Interviewer: The target is the sporulation protein YabP from a Clostridiales bacterium: MEKIIKEDNQNKNTIESILLNNRKYLKLEGIVEVISTSDTTIYLRLKDTSLCITGEKINIVKLDINSGILEAEGKFSLIKFGKSGNFFKRLFK

The starting binder is a nanobody, numbered sequentially along its chain: EVQLVESGGGLVQAGGSLRLSCAASGFILGDHDMYWYRQAPGKEREWVAAILGGAQAVYADSVKGRFTISRDNSKNTVYLQMNSLKPEDTAVYYCNVRLPGDDGDFDYYWGQGTQVTVSS

This is the structural model for those sequences.
Amino acid sequence: MEKIIKEDNQNKNTIESILLNNRKYLKLEGIVEVISTSDTTIYLRLKDTSLCITGEKINIVKLDINSGILEAEGKFSLIKFGKSGNFFKRLFK
Amino acid sequence: EVQLVESGGGLVQAGGSLRLSCAASGFILGDHDMYWYRQAPGKEREWVAAILGGAQAVYADSVKGRFTISRDNSKNTVYLQMNSLKPEDTAVYYCNVRLPGDDGDFDYYWGQGTQVTVSS
């Protein structure tokens, strides 16, 4: 038996931050949920929007969903906020 | 239809070990991100571990060093090896996958859960 559970609410503002050093190291704070990852893409949710990060040879070096922290290494090329409908169809096809 | 079925829970004394299994059907496990969550009575469900694409494993701080997540694609199954168990690890453990759905959204699929009870 499977059960689909909606993402839990966040009733308080969460401070979010994005640190990108030399386009090779990424640290995110304030993430609510990680949706999908690969060696070219990190797709996740923040409090009010989605975040898609693309690049090459992406390796997640730390992820703690409970504290909302993600750290990754790679060659990052794009950071995009907002709805991901058509964008993700292109990335995951 | 997508299904996840957990097994391997039980009663164990503190310091003991259990291995949980999450058998997937209705999709090819492949390199999909797979997650373990747990929920203790009266508490919110909390994330425990994930095995990400390319078999990269990540863990919550409370279980790091004690739990190991792994994947066997030939059996379409994800495992959670739990060592050095503590009473605080007592919970129902759920596996979860997020698969592409309509309109670029992802659908979440959960198993029914397996009970782990660690006695002091």

Where does it sit?

Designer: Mainly along the target's strand residues Glu33 to Thr37, Tyr43 and Asn59 to Asp64, plus loop residues Ile65 and Asn66. All structures and binding effects here are computed predictions, not experimental findings.

Interviewer: The first variant has glycine in place of the binder's Asp33, leucine in place of Gln56 and lysine in place of Tyr59. What do the originals touch?

Designer: On the target, Asp33 hydrogen-bonds to Thr37, Gln56 bonds to Asn59 and the Ile60 backbone, and Tyr59 grazes Leu63. The variant comes out behind in the prediction, with no reliable placement on the target. Lost hydrogen bonds may be responsible, but the swaps cannot be separated.

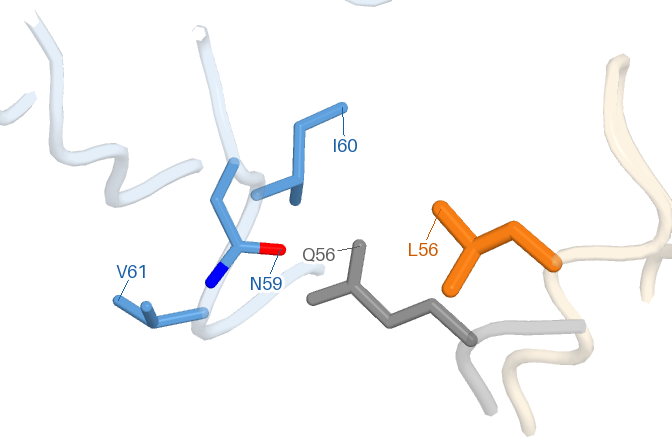
Leucine in place of Gln56 near target Asn59, Ile60 and Val61, with the old side chain gray, the new one orange and the target blue. These views use one predicted model apiece and draw its polar contacts as dashes; a bond that most other predictions lack is treated as absent in the text.

Interviewer: What about phenylalanine in place of Val58 and isoleucine in place of Arg98?

Designer: Val58, in CDR2, rests on the target's Leu63, and Arg98, in CDR3, bonds to its Val34 backbone. The modelled interface improves greatly, making this the incumbent, the best design so far. Phe58 spreads across target Ile60 to Leu63, while Ile98 meets Ile35. Burying more nonpolar surface probably outweighs the lost bond and a little packing elsewhere, though either swap could dominate.

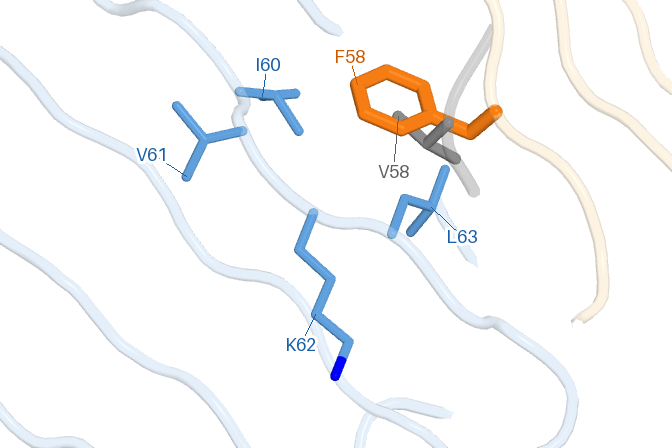
Phenylalanine in place of Val58, beside target Ile60, Val61, Lys62 and Leu63.

Interviewer: Next come histidine in place of Asp33, threonine in place of Gln56 and proline in place of Ile98.

Designer: Those residues hold the target's Thr37, Ile60 backbone and Ile35, respectively. This variant underperforms badly in silico. His33 lies along target Val34 to Thr37, but Thr56 loses steady contact and Pro98 trades Ile35 for Glu33. Proline can also distort a backbone, so there are several suspects.

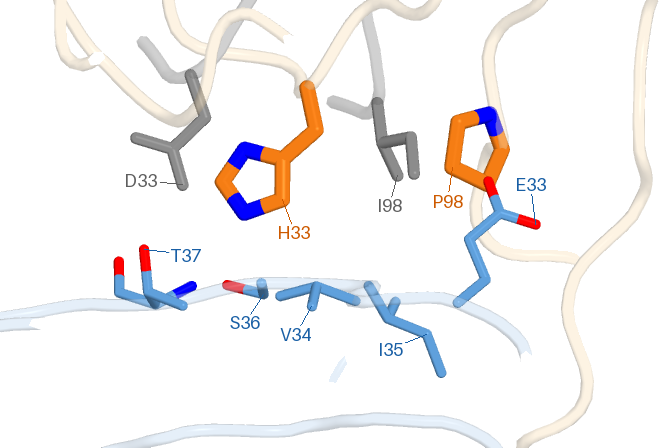
Histidine in place of Asp33 and proline in place of Ile98, with target Glu33 to Thr37.

Interviewer: And serine in place of Phe106?

Designer: That CDR3 ring leans on the target's Ile35 and Tyr43. The prediction is essentially unchanged, so the incumbent stays. The binder shifts, and Ser106 only brushes target Ile35 and Phe88. The ring seems less important than its contacts suggest.

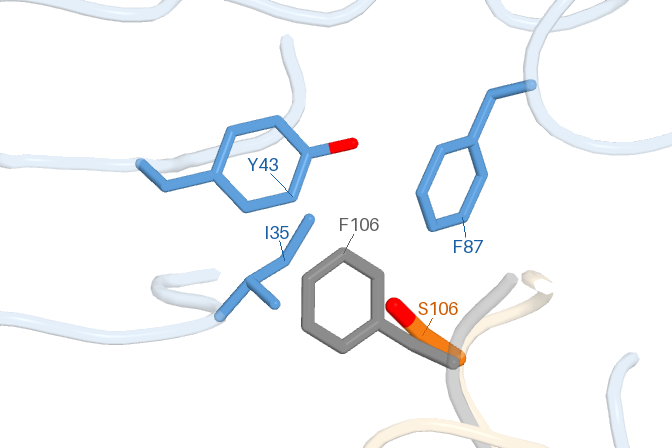
Serine in place of Phe106 near target Ile35, Tyr43 and Phe87, with the old binder overlaid on the new pose.

Interviewer: What does asparagine in place of Asp33 do?

Designer: The aspartate, in CDR1, bonds to target Thr37, including its backbone. The swap is expected to enhance affinity and is carried forward. Asn33 still bonds to Thr37, though no longer to the backbone. A neutral amide may be easier to bury than a charge, but the contacts alone do not explain the gain.

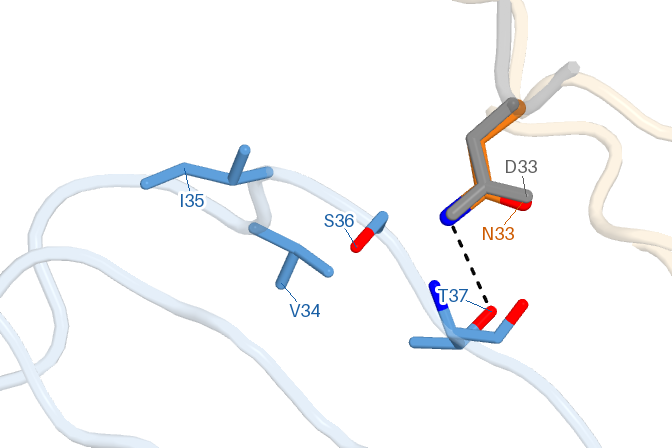
Asparagine in place of Asp33, beside target Val34 to Thr37.

Interviewer: Then methionine in place of Phe58, with threonine in place of Ile98?

Designer: Phe58 covers target Ile60 to Leu63, and Ile98 touches Ile35. The modelled interface deteriorates. In a shifted pose, Met58 misses target Lys62, and Thr98 bonds to Glu33 instead of packing against Ile35. The polar contact apparently cannot repay the combined loss of packing.

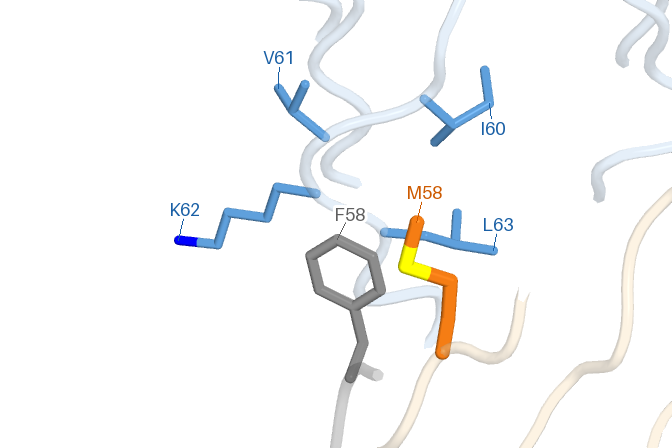
Methionine in place of Phe58, with target Ile60 to Leu63.

Interviewer: How about tryptophan in place of both Leu52 and Phe106?

Designer: Leu52 skims the target's Thr37 and Ile60, while Phe106 sits against Ile35 and Tyr43. The pair comes out behind in the prediction. Trp52 packs against target Val34, Thr37, Ile60 and Leu63, and Trp106 adds Ser36, yet the binder's Phe58 loses target Val61. The extra bulk may disturb a good existing fit.

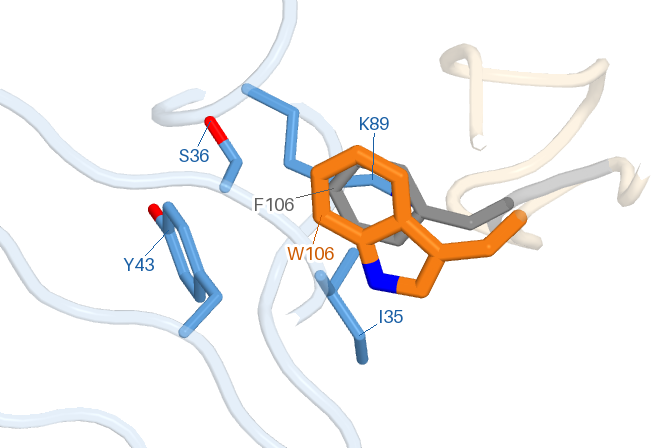
Tryptophan in place of Phe106 near target Ile35, Ser36, Tyr43 and Lys89, with the old binder overlaid on the new pose.

Interviewer: And glutamate in place of the binder's Asn33?

Designer: Asn33 has its hydrogen bond to target Thr37. This swap is expected to reduce affinity. The glutamate bonds to Thr37, backbone included, and touches Ser36, but the binder moves. A longer, charged side chain probably fits this spot less comfortably.

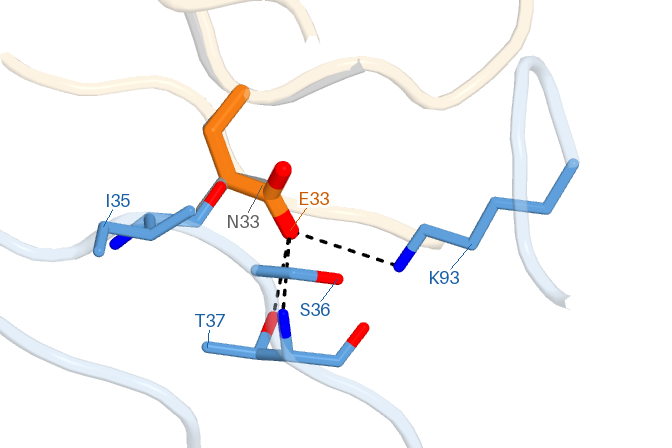
Glutamate in place of Asn33 near target Ile35, Ser36, Thr37 and Lys93, with the old binder overlaid on the new pose.

Interviewer: Now arginine in place of Gly54 and serine in place of Tyr108.

Designer: Gly54 has no stable contact, whereas Tyr108 bonds to the target's Glu33 and Arg45. The variant outperforms the incumbent in silico and replaces it. Arg54 finds no lasting partner, and Ser108 only grazes target Glu33. The contacts offer no explanation, although the tyrosine's bonds look dispensable.

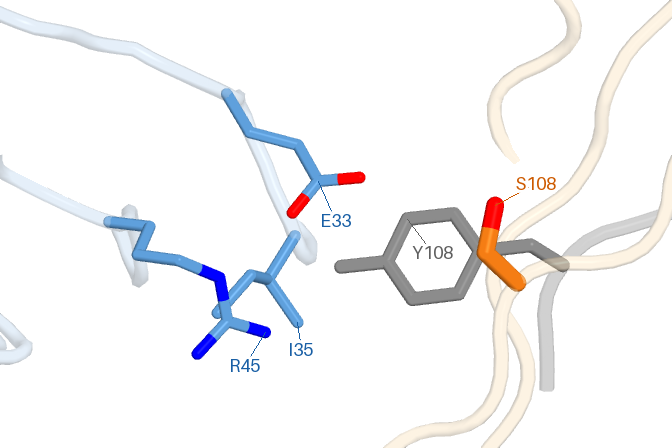
Serine in place of Tyr108, with target Glu33, Ile35 and Arg45.

Interviewer: What about aspartate in place of Asn33 and asparagine in place of Gln56?

Designer: Asn33 bonds to target Thr37, and Gln56 to Asn59 and the Ile60 backbone. The prediction comes out level, and neither swap is kept. Asp33 regains the Thr37 backbone bond, while Asn56 retains only the bond to Ile60. Since asparagine did better at position 33 earlier, opposing effects might be cancelling.

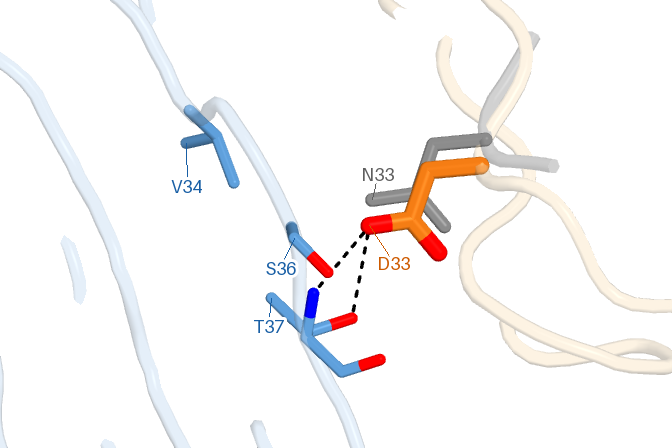
Aspartate in place of Asn33, beside target Val34, Ser36 and Thr37.

Interviewer: And valine in place of Leu29, with leucine in place of Pro100?

Designer: Neither original touches the target consistently. Expected affinity stays about the same, so the incumbent stands. Val29 remains uninvolved, Leu100 reaches target Lys89 and Lys93, and the backbone of the binder's Phe106 bonds to target Arg45. These additions lie outside the main site and seem to contribute little.

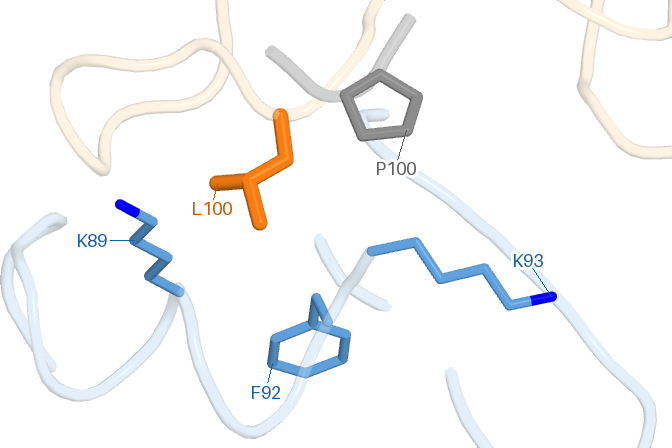
Leucine in place of Pro100, near target Lys89, Phe92 and Lys93.

Interviewer: Take tryptophan in place of Tyr35, asparagine in place of Gln56 and tyrosine in place of Asp107.

Designer: Tyr35 bonds to the target's Val34 backbone and touches Ile65. Gln56 bonds to its Asn59 and Ile60, and Asp107 has no regular partner. The modelled interface improves, and all three swaps are kept. Trp35 gives up the hydrogen bond but nestles against target Val34, Leu63 and Ile65. Asn56 keeps the Ile60 backbone bond, and Tyr107 makes no steady contact. A broader ring on a hydrophobic patch is a plausible cause, though it is not tested alone.

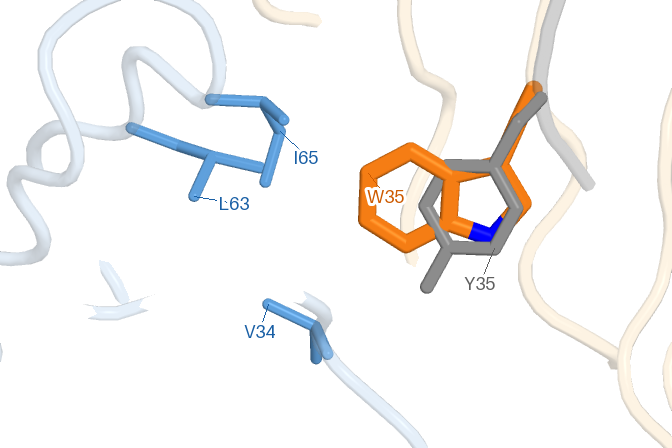
Tryptophan in place of Tyr35, with target Val34, Leu63 and Ile65.

Interviewer: What follows from methionine in place of Asn56 and leucine in place of Phe58?

Designer: Asn56 holds the target's Ile60 backbone, and Phe58 spans Ile60 to Leu63. Affinity is expected to fall sharply. Met56 touches Ile60 without the bond, Leu58 reaches only Leu63, and the binder's framework Trp47 loses its packing against target Asn66. The grip on this strand probably weakens at both positions.

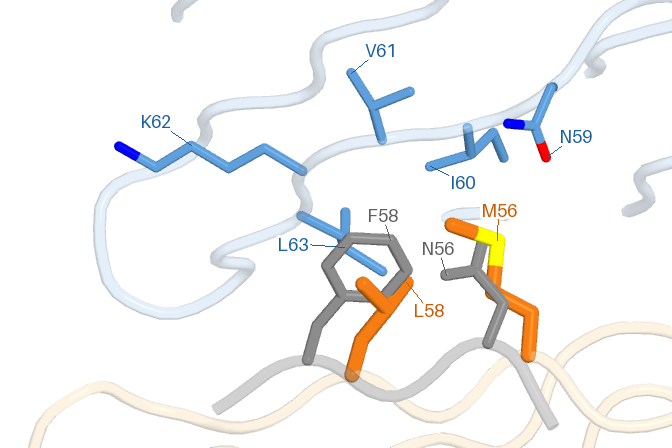
Methionine in place of Asn56 and leucine in place of Phe58, along target Asn59 to Leu63.

Interviewer: Consider serine in place of Ala50, phenylalanine in place of Asn56 and proline in place of Tyr59.

Designer: Ala50 brushes target Leu63, Asn56 bonds to the Ile60 backbone, and Tyr59 has no steady contact. The variant comes out far behind in the prediction. Ser50 still brushes Leu63, Pro59 stays clear, and Phe56 merely skims target Asn59. The missing hydrogen bond may matter, as may proline straining the binder's strand.

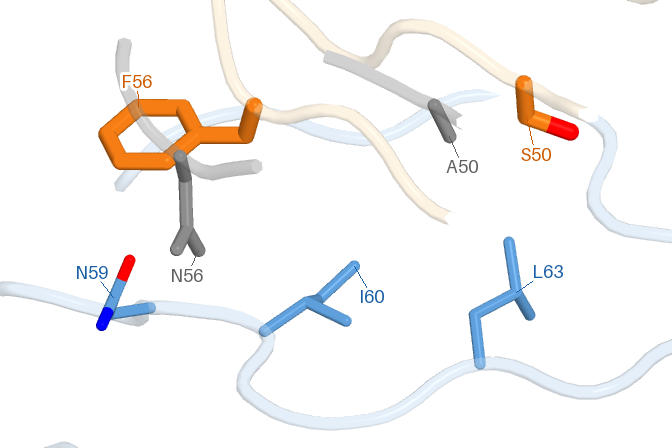
Phenylalanine in place of Asn56 and serine in place of Ala50, with target Asn59, Ile60 and Leu63.

Interviewer: And aspartate in place of Asn56, histidine in place of Phe58 and leucine in place of Phe106?

Designer: Asn56 and Phe58 hold the target's Ile60 to Leu63 stretch, and Phe106 contacts Ile35, Ser36 and Tyr43. The modelled interface deteriorates severely. Asp56 loses the backbone bond, His58 misses target Val61, and Leu106 touches Ile35 and Phe88. Since serine is tolerated at position 106, the CDR2 swaps are likelier causes.

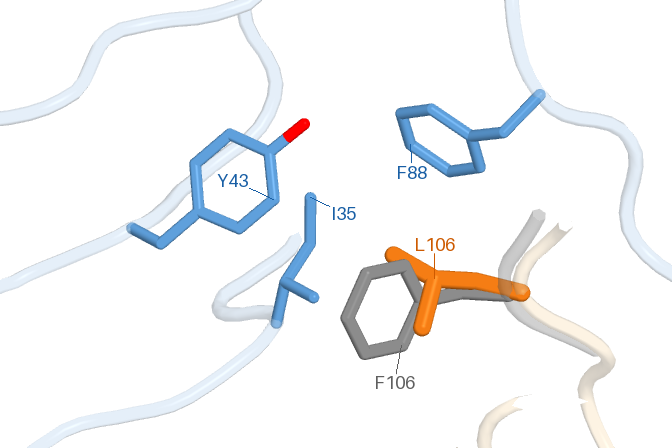
Leucine in place of Phe106 near target Ile35, Tyr43 and Phe88, with the old binder overlaid on the new pose.

Interviewer: What of glutamine in place of Asp105?

Designer: Asp105 has no settled contact with the target. The variant performs much like the incumbent in silico and is not kept. The pose shifts and Gln105 meets target Asn86, a peripheral contact that apparently adds little.

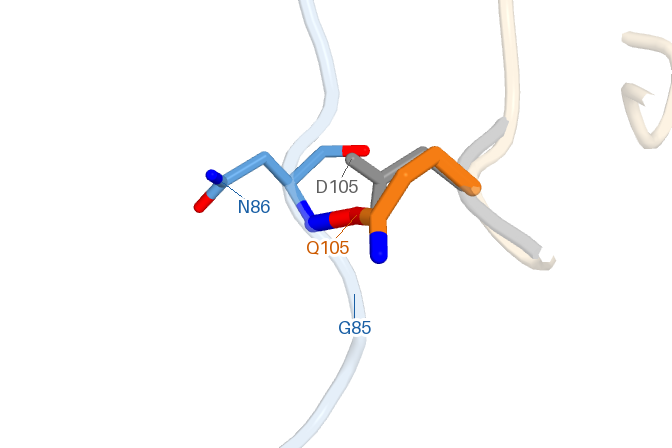
Glutamine in place of Asp105 near target Gly85 and Asn86, with the old binder overlaid on the new pose.

Interviewer: And leucine in place of Tyr59, with histidine in place of Phe106?

Designer: Tyr59 stays off the target, while Phe106 lies against its Ile35, Ser36 and Tyr43. The modelled interface holds steady, as does the incumbent. Leu59 also stays clear, and His106 keeps Ile35 and Tyr43, again suggesting that position 106 is permissive.

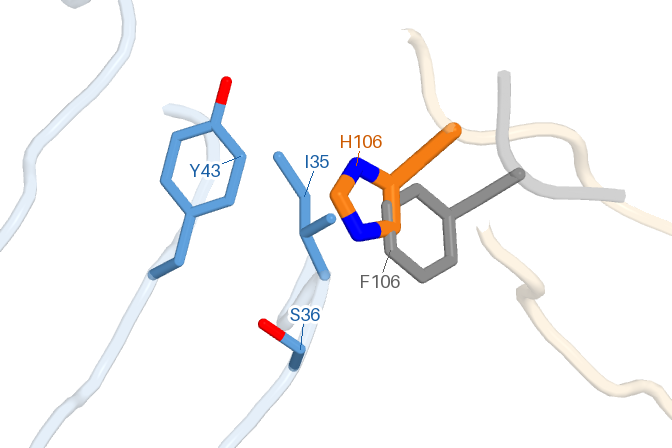
Histidine in place of Phe106, beside target Ile35, Ser36 and Tyr43.

Interviewer: Which design is best overall?

Designer: The one carrying Asn33, Trp35, Arg54, Asn56, Phe58, Ile98, Tyr107 and Ser108. It comes out far ahead of the start in the prediction, with a confidently modelled interface: EVQLVESGGGLVQAGGSLRLSCAASGFILGDHNMWWYRQAPGKEREWVAAILGRANAFYADSVKGRFTISRDNSKNTVYLQMNSLKPEDTAVYYCNVILPGDDGDFYSYWGQGTQVTVSS

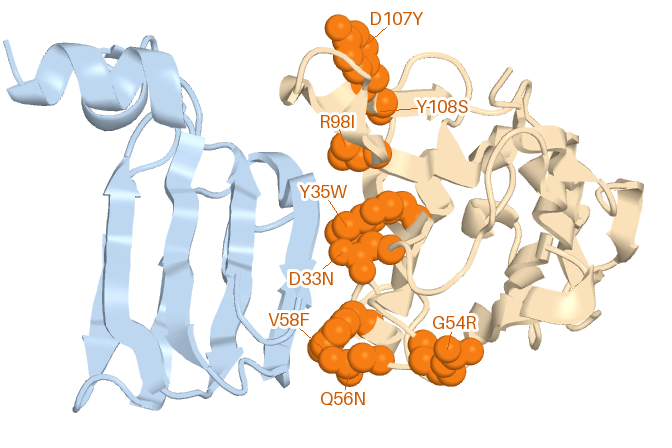
The final complex, with the target pale blue, the binder pale orange and side chains differing from the start as orange spheres.

Interviewer: So what does this target want from a binder?

Designer: The predictions favor hydrophobic cover for its strands: Phe58 across target Ile60 to Leu63, Trp35 against Val34, Leu63 and Ile65, and Ile98 on Ile35. The binder's Trp47, never varied, covers target Leu63 to Asn66. They also favor short neutral amides, with Asn33 bonding to target Thr37 and Asn56 to the Ile60 backbone. Binder position 106 accepts several side chains.

They argue against glutamate at binder position 33 and, with less certainty because those swaps come in groups, against replacing Phe58 or Ile98, losing the hydrogen bond at position 56, or adding tryptophans at 52 and 106 together. Extra contacts at the periphery bring no clear predicted gain.